Reading an antibody interface, one design at a time

The target is an HTH cro/C1-type domain-containing protein from Candidatus Peregrinibacteria, possibly just one domain of it: MGILVKKVAKNLKELRKQRGITQEEAADLCEMEYKQYQRYESNTLKDMRLSSIEKLAKGFGIEPSDLFAA

The starting binder is an antibody Fv: VH: QVQLVQSGAEVKKPGASVKVSCKASGYTFTDGHISWVRQAPGQGIEWMGWIDPKSGDTNYAQKVQGRVTMTTDRSTSTAYMDLRSLRSDDTAVYYCARSLGRKGETYPFLLPLSVWGQGTTVTVSS VL: DVVMTQSPLSLPVTLGQPASISCRSSQSLVNSNGNIYLNWFQQRPGQSPRRLIYKGSRRSSGVPDRFSGSGSGTDFTLKISRVEAEDVGFYYCMQTLQPPFTFGGGTKVEIK

The site comprises target K17, Q18, R19, E24, E25, D28, L29, K58, G59 and F60 in helices, and G20, I21, T22, E31 and G61 in loops. At the outset, VH covers the stretch from Q18 to G20 and extends CDR-H3 toward L29, E31 and G61, while VL faces the acidic E25 and D28. Numbering runs sequentially along each chain, not by an antibody scheme. Every structure and every verdict on binding here comes from computation, not from experiment.

1. Replacing G with A at VH position 32, in CDR-H1, is predicted to be advantageous. Neither residue keeps contact with the target, so the contacts do not explain the gain, though alanine may restrict the loop's flexibility. This design becomes the running best.

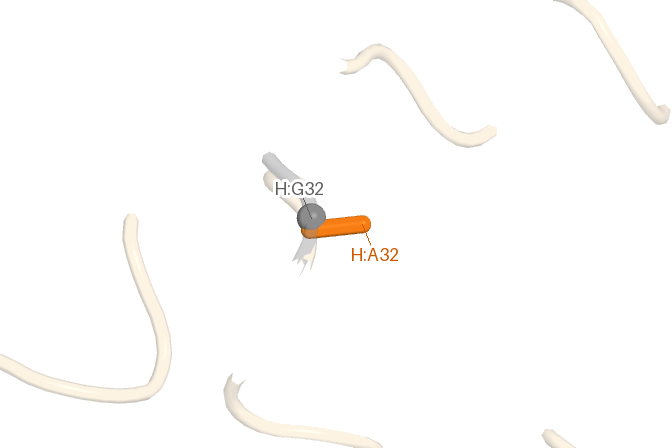
G to A at VH 32, with no target residue near enough to draw; close-ups show old side chains in gray, new ones in orange and target residues in blue. Dashes in these pictures mark polar contacts in a single prediction; the text follows the consensus of the predictions, so the two can differ.

2. With D to L at VH 31 and L to I at VH 110, the design is more likely to bind, by the model. VH D31 forms a salt bridge with target R19; leucine gives that up but lies against both Q18 and R19, whose aliphatic stems may suit it. In CDR-H3, VH I110 keeps the contact with target D28 and loses that with L29. Neither replacement can be credited alone, and both carry forward.

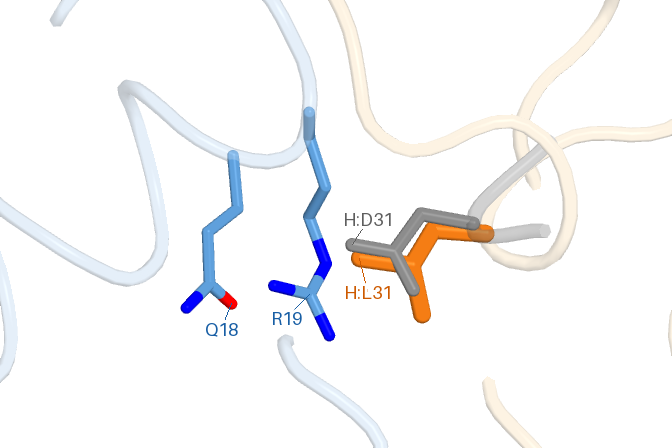
D to L at VH 31, with target Q18 and R19.

3. H to T at VH 33 and S to D at VH 114 are predicted to be tolerated, with no real change. Position 33 stays clear of the target. VH S114 grazes target E25, and aspartate puts a like charge beside it, at no evident net cost. The running best is unchanged.

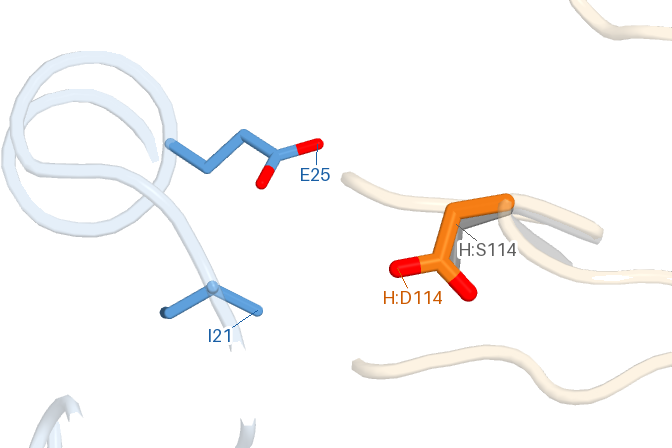
S to D at VH 114, with target I21 and E25.

4. Y to G at VH 107 leaves the design about as likely to bind, by the model. This CDR-H3 residue has no lasting hold on the target in either form, which suggests that its ring is dispensable. VH R102 is no longer near the like charge of target K58, without apparent benefit. The replacement is not kept.

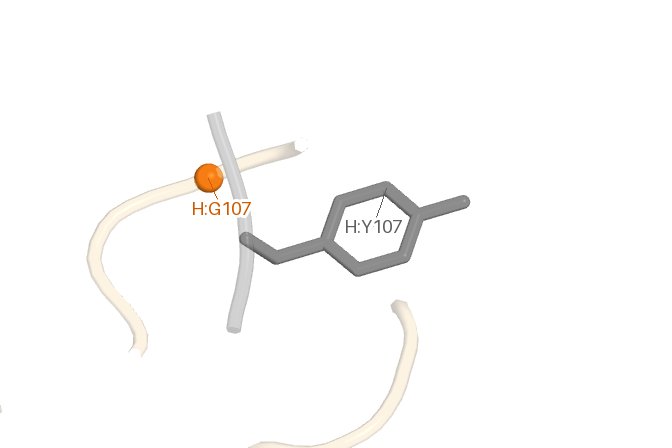
Y to G at VH 107, with no target residue in drawing range.

5. The next design changes CDR-H3 with L to V at VH 100, G to P at 101, K to P at 103 and S to D at 114, and is predicted to be advantageous. VH V100 still rests against target R19 and I21, and P101, like the glycine, only brushes L29. Where VH K103 meets just G61, proline spreads across target G59, F60 and G61. VH D114 again sits near E25. Elsewhere, VH T28 settles against target Q18, and VH R102 stops leaning on K58. The prolines may stiffen the loop in a useful shape, but no replacement is isolated. All enter the running best.

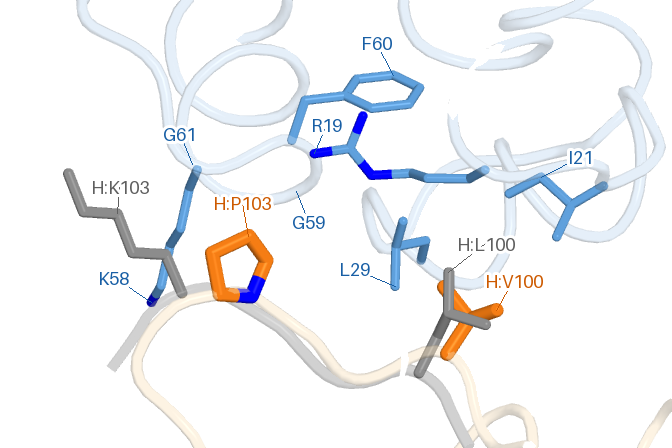
K to P at VH 103 and L to V at VH 100, with target R19, I21, L29 and K58 through G61.

6. R to L at VH 102, on its own, is predicted to be severely damaging. Arginine hydrogen-bonds to the backbone of target L29, lies along L29 and E31, and forms a salt bridge with E31. Leucine merely skims L29, and VH V100 and L111 lose their contacts with target R19 and L29, respectively. The arginine's reach and polar bonds appear to outweigh its proximity to target K58, and it stays.

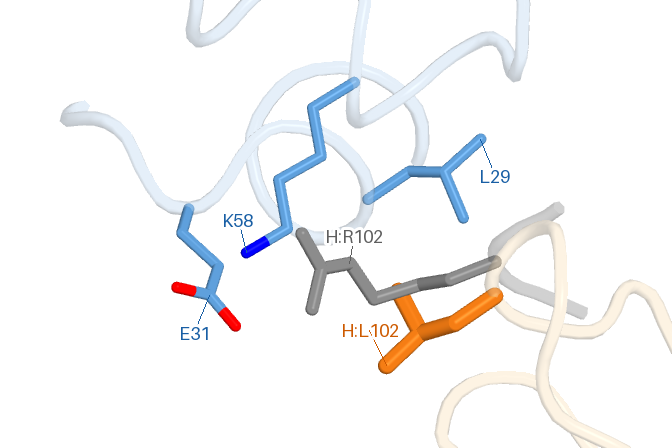
R to L at VH 102, with target L29, E31 and K58.

7. Combining Y to F at VH 27, V to T at VH 100, R to P at VH 102 and S to T at VL 61 makes binding less likely, by the model. VH F27 and T100 touch the region around target R19 only lightly, where their predecessors sit snugly. Proline loses the arginine's bonds to target L29 and E31, a plausible cause given design 6. VL 61 grazes target T22 either way. Nothing carries forward.

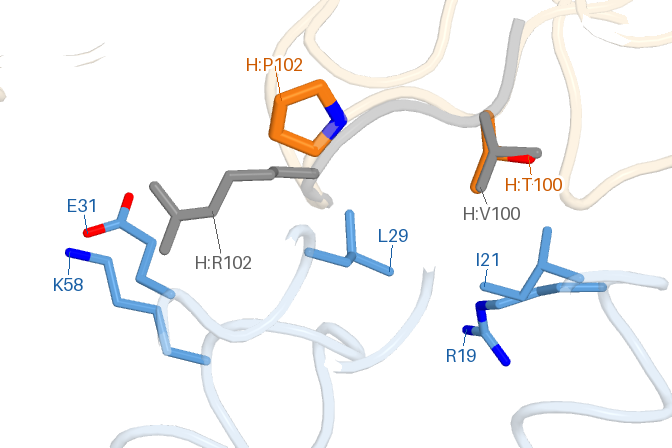
V to T at VH 100 and R to P at VH 102, with target R19, I21, L29, E31 and K58.

8. P to L at VH 103, D to K at VH 114 and N to R at VL 33 together make the design far less likely to bind, by the model. This is despite new salt bridges from VH K114 to target E25 and from VL R33, in CDR-L1, to E31. VH L103 trades target G59 and F60 for K58 while keeping G61. VH Y27 also leaves target R19, and VH T28 loses a hydrogen bond to the Q18 backbone. Added charge pairs may not make up for a disturbed fit. The running best stands.

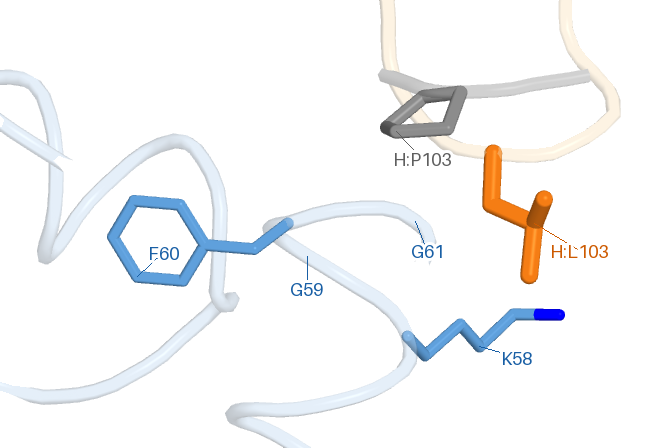
P to L at VH 103, with target K58, G59, F60 and G61.

9. The model predicts heavy damage from L to F at VH 31 with L to Q at VH 111. Phenylalanine keeps the contacts with target Q18 and R19. Glutamine, in CDR-H3, keeps target E25 but loses L29, which VH I110 now touches. VH Y27 and V100 lose target R19, and VH T28 loses a hydrogen bond to Q18. Either extra bulk at 31 or polarity beside hydrophobic L29 could be responsible, and both replacements are dropped.

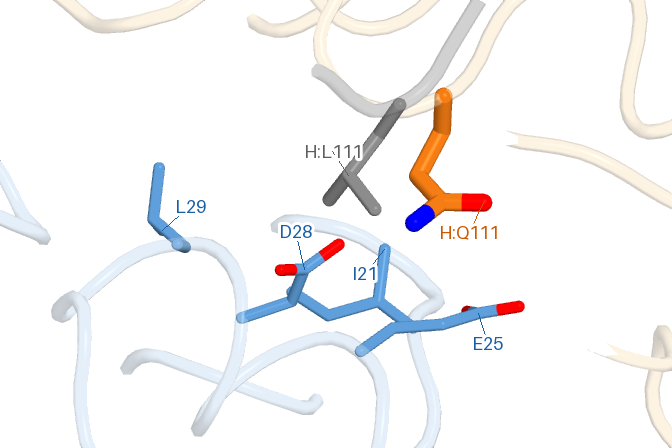
L to Q at VH 111, with target I21, E25, D28 and L29.

10. G to A at VL 56, in CDR-L2, is predicted to be tolerated, neither helping nor harming. Neither residue engages the target, and the running best keeps its glycine.

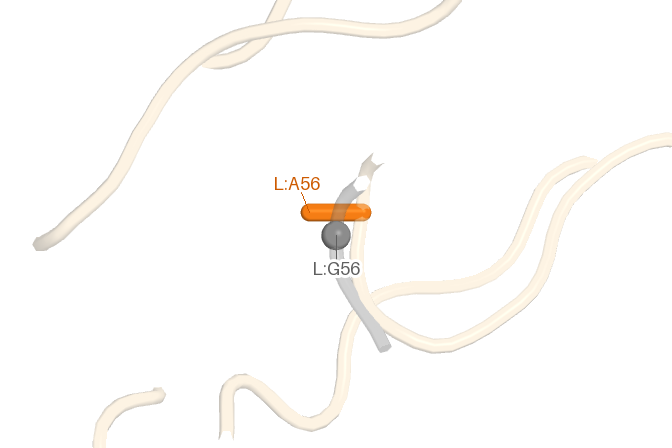
G to A at VL 56, with no target residue close enough to appear.

11. A design with R to Y at VH 98, L to Y at VH 111 and Y to Q at VL 54 is much less likely to bind, by the model. It cannot be placed reliably on the target, so its new contacts are unknown. In the running best, VH R98 in CDR-H3 hydrogen-bonds to the backbone of target R19 and G20, VH L111 rests on E25 and L29, and VL Y54 lies against E25 and D28 and hydrogen-bonds to D28. Changing these supports together may leave too little to orient the antibody. The design is set aside.

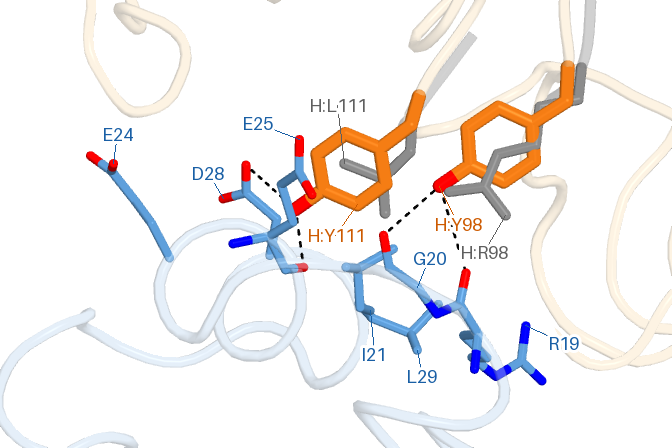
L to Y at VH 111 and R to Y at VH 98, with target R19, G20, I21, E24, E25, D28 and L29.

12. T to N at VH 28, L to I at VH 31, R to Y at VH 102 and R to K at VL 58 are jointly predicted to be very damaging. VH N28 keeps the main-chain hydrogen bond with target Q18 but not threonine's additional bond, and VH I31 retains only R19. VL K58, in CDR-L2, preserves the salt bridge with target D28. VH Y102 falls away from the target, while VH Y27 and V100 lose contacts too. The missing VH R102 is again a likely contributor, and none of this is kept.

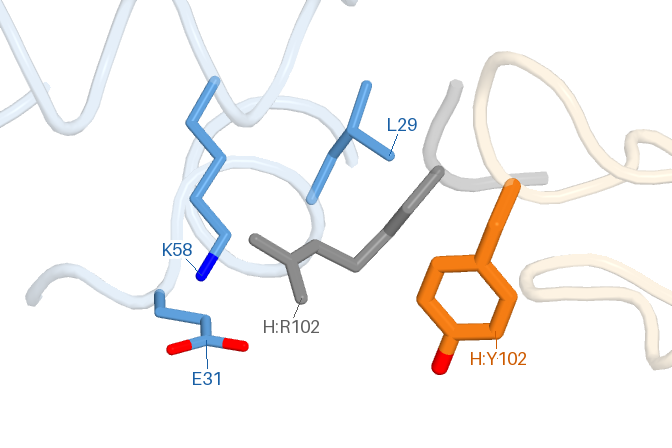
R to Y at VH 102, with target L29, E31 and K58.

13. Binding becomes less likely, by the model, with Y to W at VL framework position 54. Tryptophan still covers target E25 and D28 but loses the hydrogen bond to D28. CDR-H3 contacts shift as well: VH V100 leaves target R19 and I21, and VH L111 picks up I21. The position seems to favor tyrosine's hydroxyl and smaller ring, so tyrosine remains.

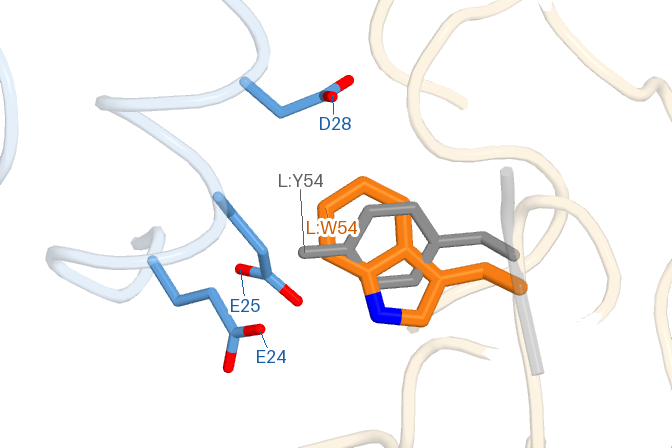
Y to W at VL 54, with target E24, E25 and D28.

14. In CDR-L3, T to S at VL 96, L to I at 97 and F to Y at 101 are together predicted to be advantageous. None holds a contact with the target before or after, and VH V100 and P103 lose target R19 and F60, respectively. The contacts do not account for the gain, which may be indirect. This becomes the running best.

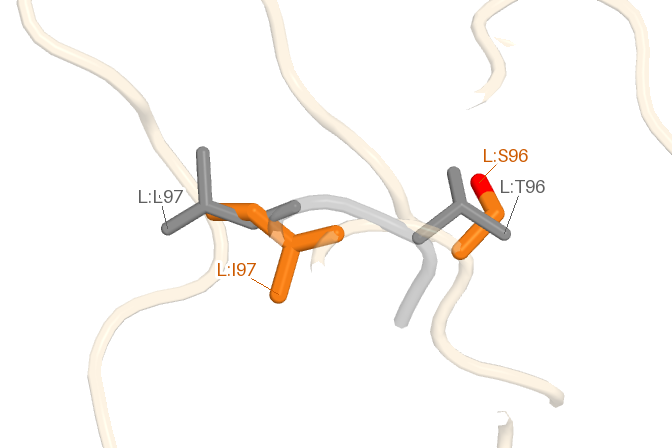
T to S at VL 96 and L to I at VL 97, with no target residue near enough to show.

15. T to Q at VH 28, R to A at VH 102, R to H at VL 58 and R to N at VL 59 leave the design far less likely to bind, by the model. VH Q28 keeps only its main-chain bond with target Q18, and VH A102 does not reach the target. VL H58 hydrogen-bonds to target D28 but lacks arginine's salt bridges with E24 and D28, and VL N59 loses a faint touch on E24. The hydrogen bond from VL N35 to target E31 also goes, as does the contact of VH Y27 with R19. Removing positive charge opposite an acidic surface probably contributes. These replacements are discarded.

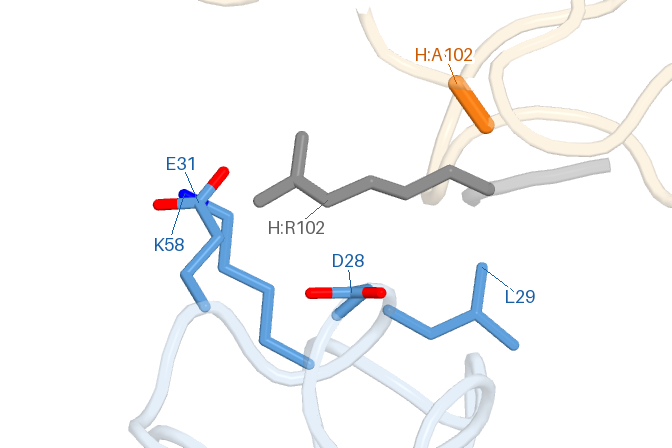
R to A at VH 102, with target D28, L29, E31 and K58.

The overall best is design 14, which includes the replacements of designs 1, 2 and 5. It has a confidently modelled interface and is far more likely to bind than the start, by the model: VH: QVQLVQSGAEVKKPGASVKVSCKASGYTFTLAHISWVRQAPGQGIEWMGWIDPKSGDTNYAQKVQGRVTMTTDRSTSTAYMDLRSLRSDDTAVYYCARSVPRPGETYPFILPLDVWGQGTTVTVSS VL: DVVMTQSPLSLPVTLGQPASISCRSSQSLVNSNGNIYLNWFQQRPGQSPRRLIYKGSRRSSGVPDRFSGSGSGTDFTLKISRVEAEDVGFYYCMQSIQPPYTFGGGTKVEIK

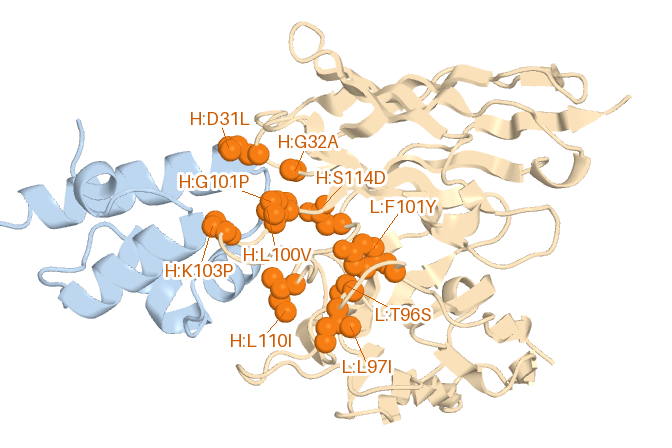
The final complex, target in pale blue and binder in pale orange, with side chains that differ from the start as orange spheres.

The predictions favor a binder that meets this target's acidic face with positive charges and hydrogen-bond donors. VH R102 has the clearest support, reaching target E31 and the L29 backbone, and VL Y54 is preferred over tryptophan at D28. Around them, VL R51 pairs with target E25, VL K55 with D28 and VL R58 with E24 and D28, while VL N33 and N35 hydrogen-bond to E31.

Elsewhere, the favored design reads the target backbone from Q18 to G20 with VH T28 and R98, and sets VH Y27 and L31 against R19. It places compact nonpolar side chains at VH 100 for target I21, VH 111 for L29 and VH 103 for G59 and G61, though these were only varied in combination. The predictions argue against giving up VH R102, enlarging VL Y54 to tryptophan, or assuming that extra salt bridges will compensate for a looser fit.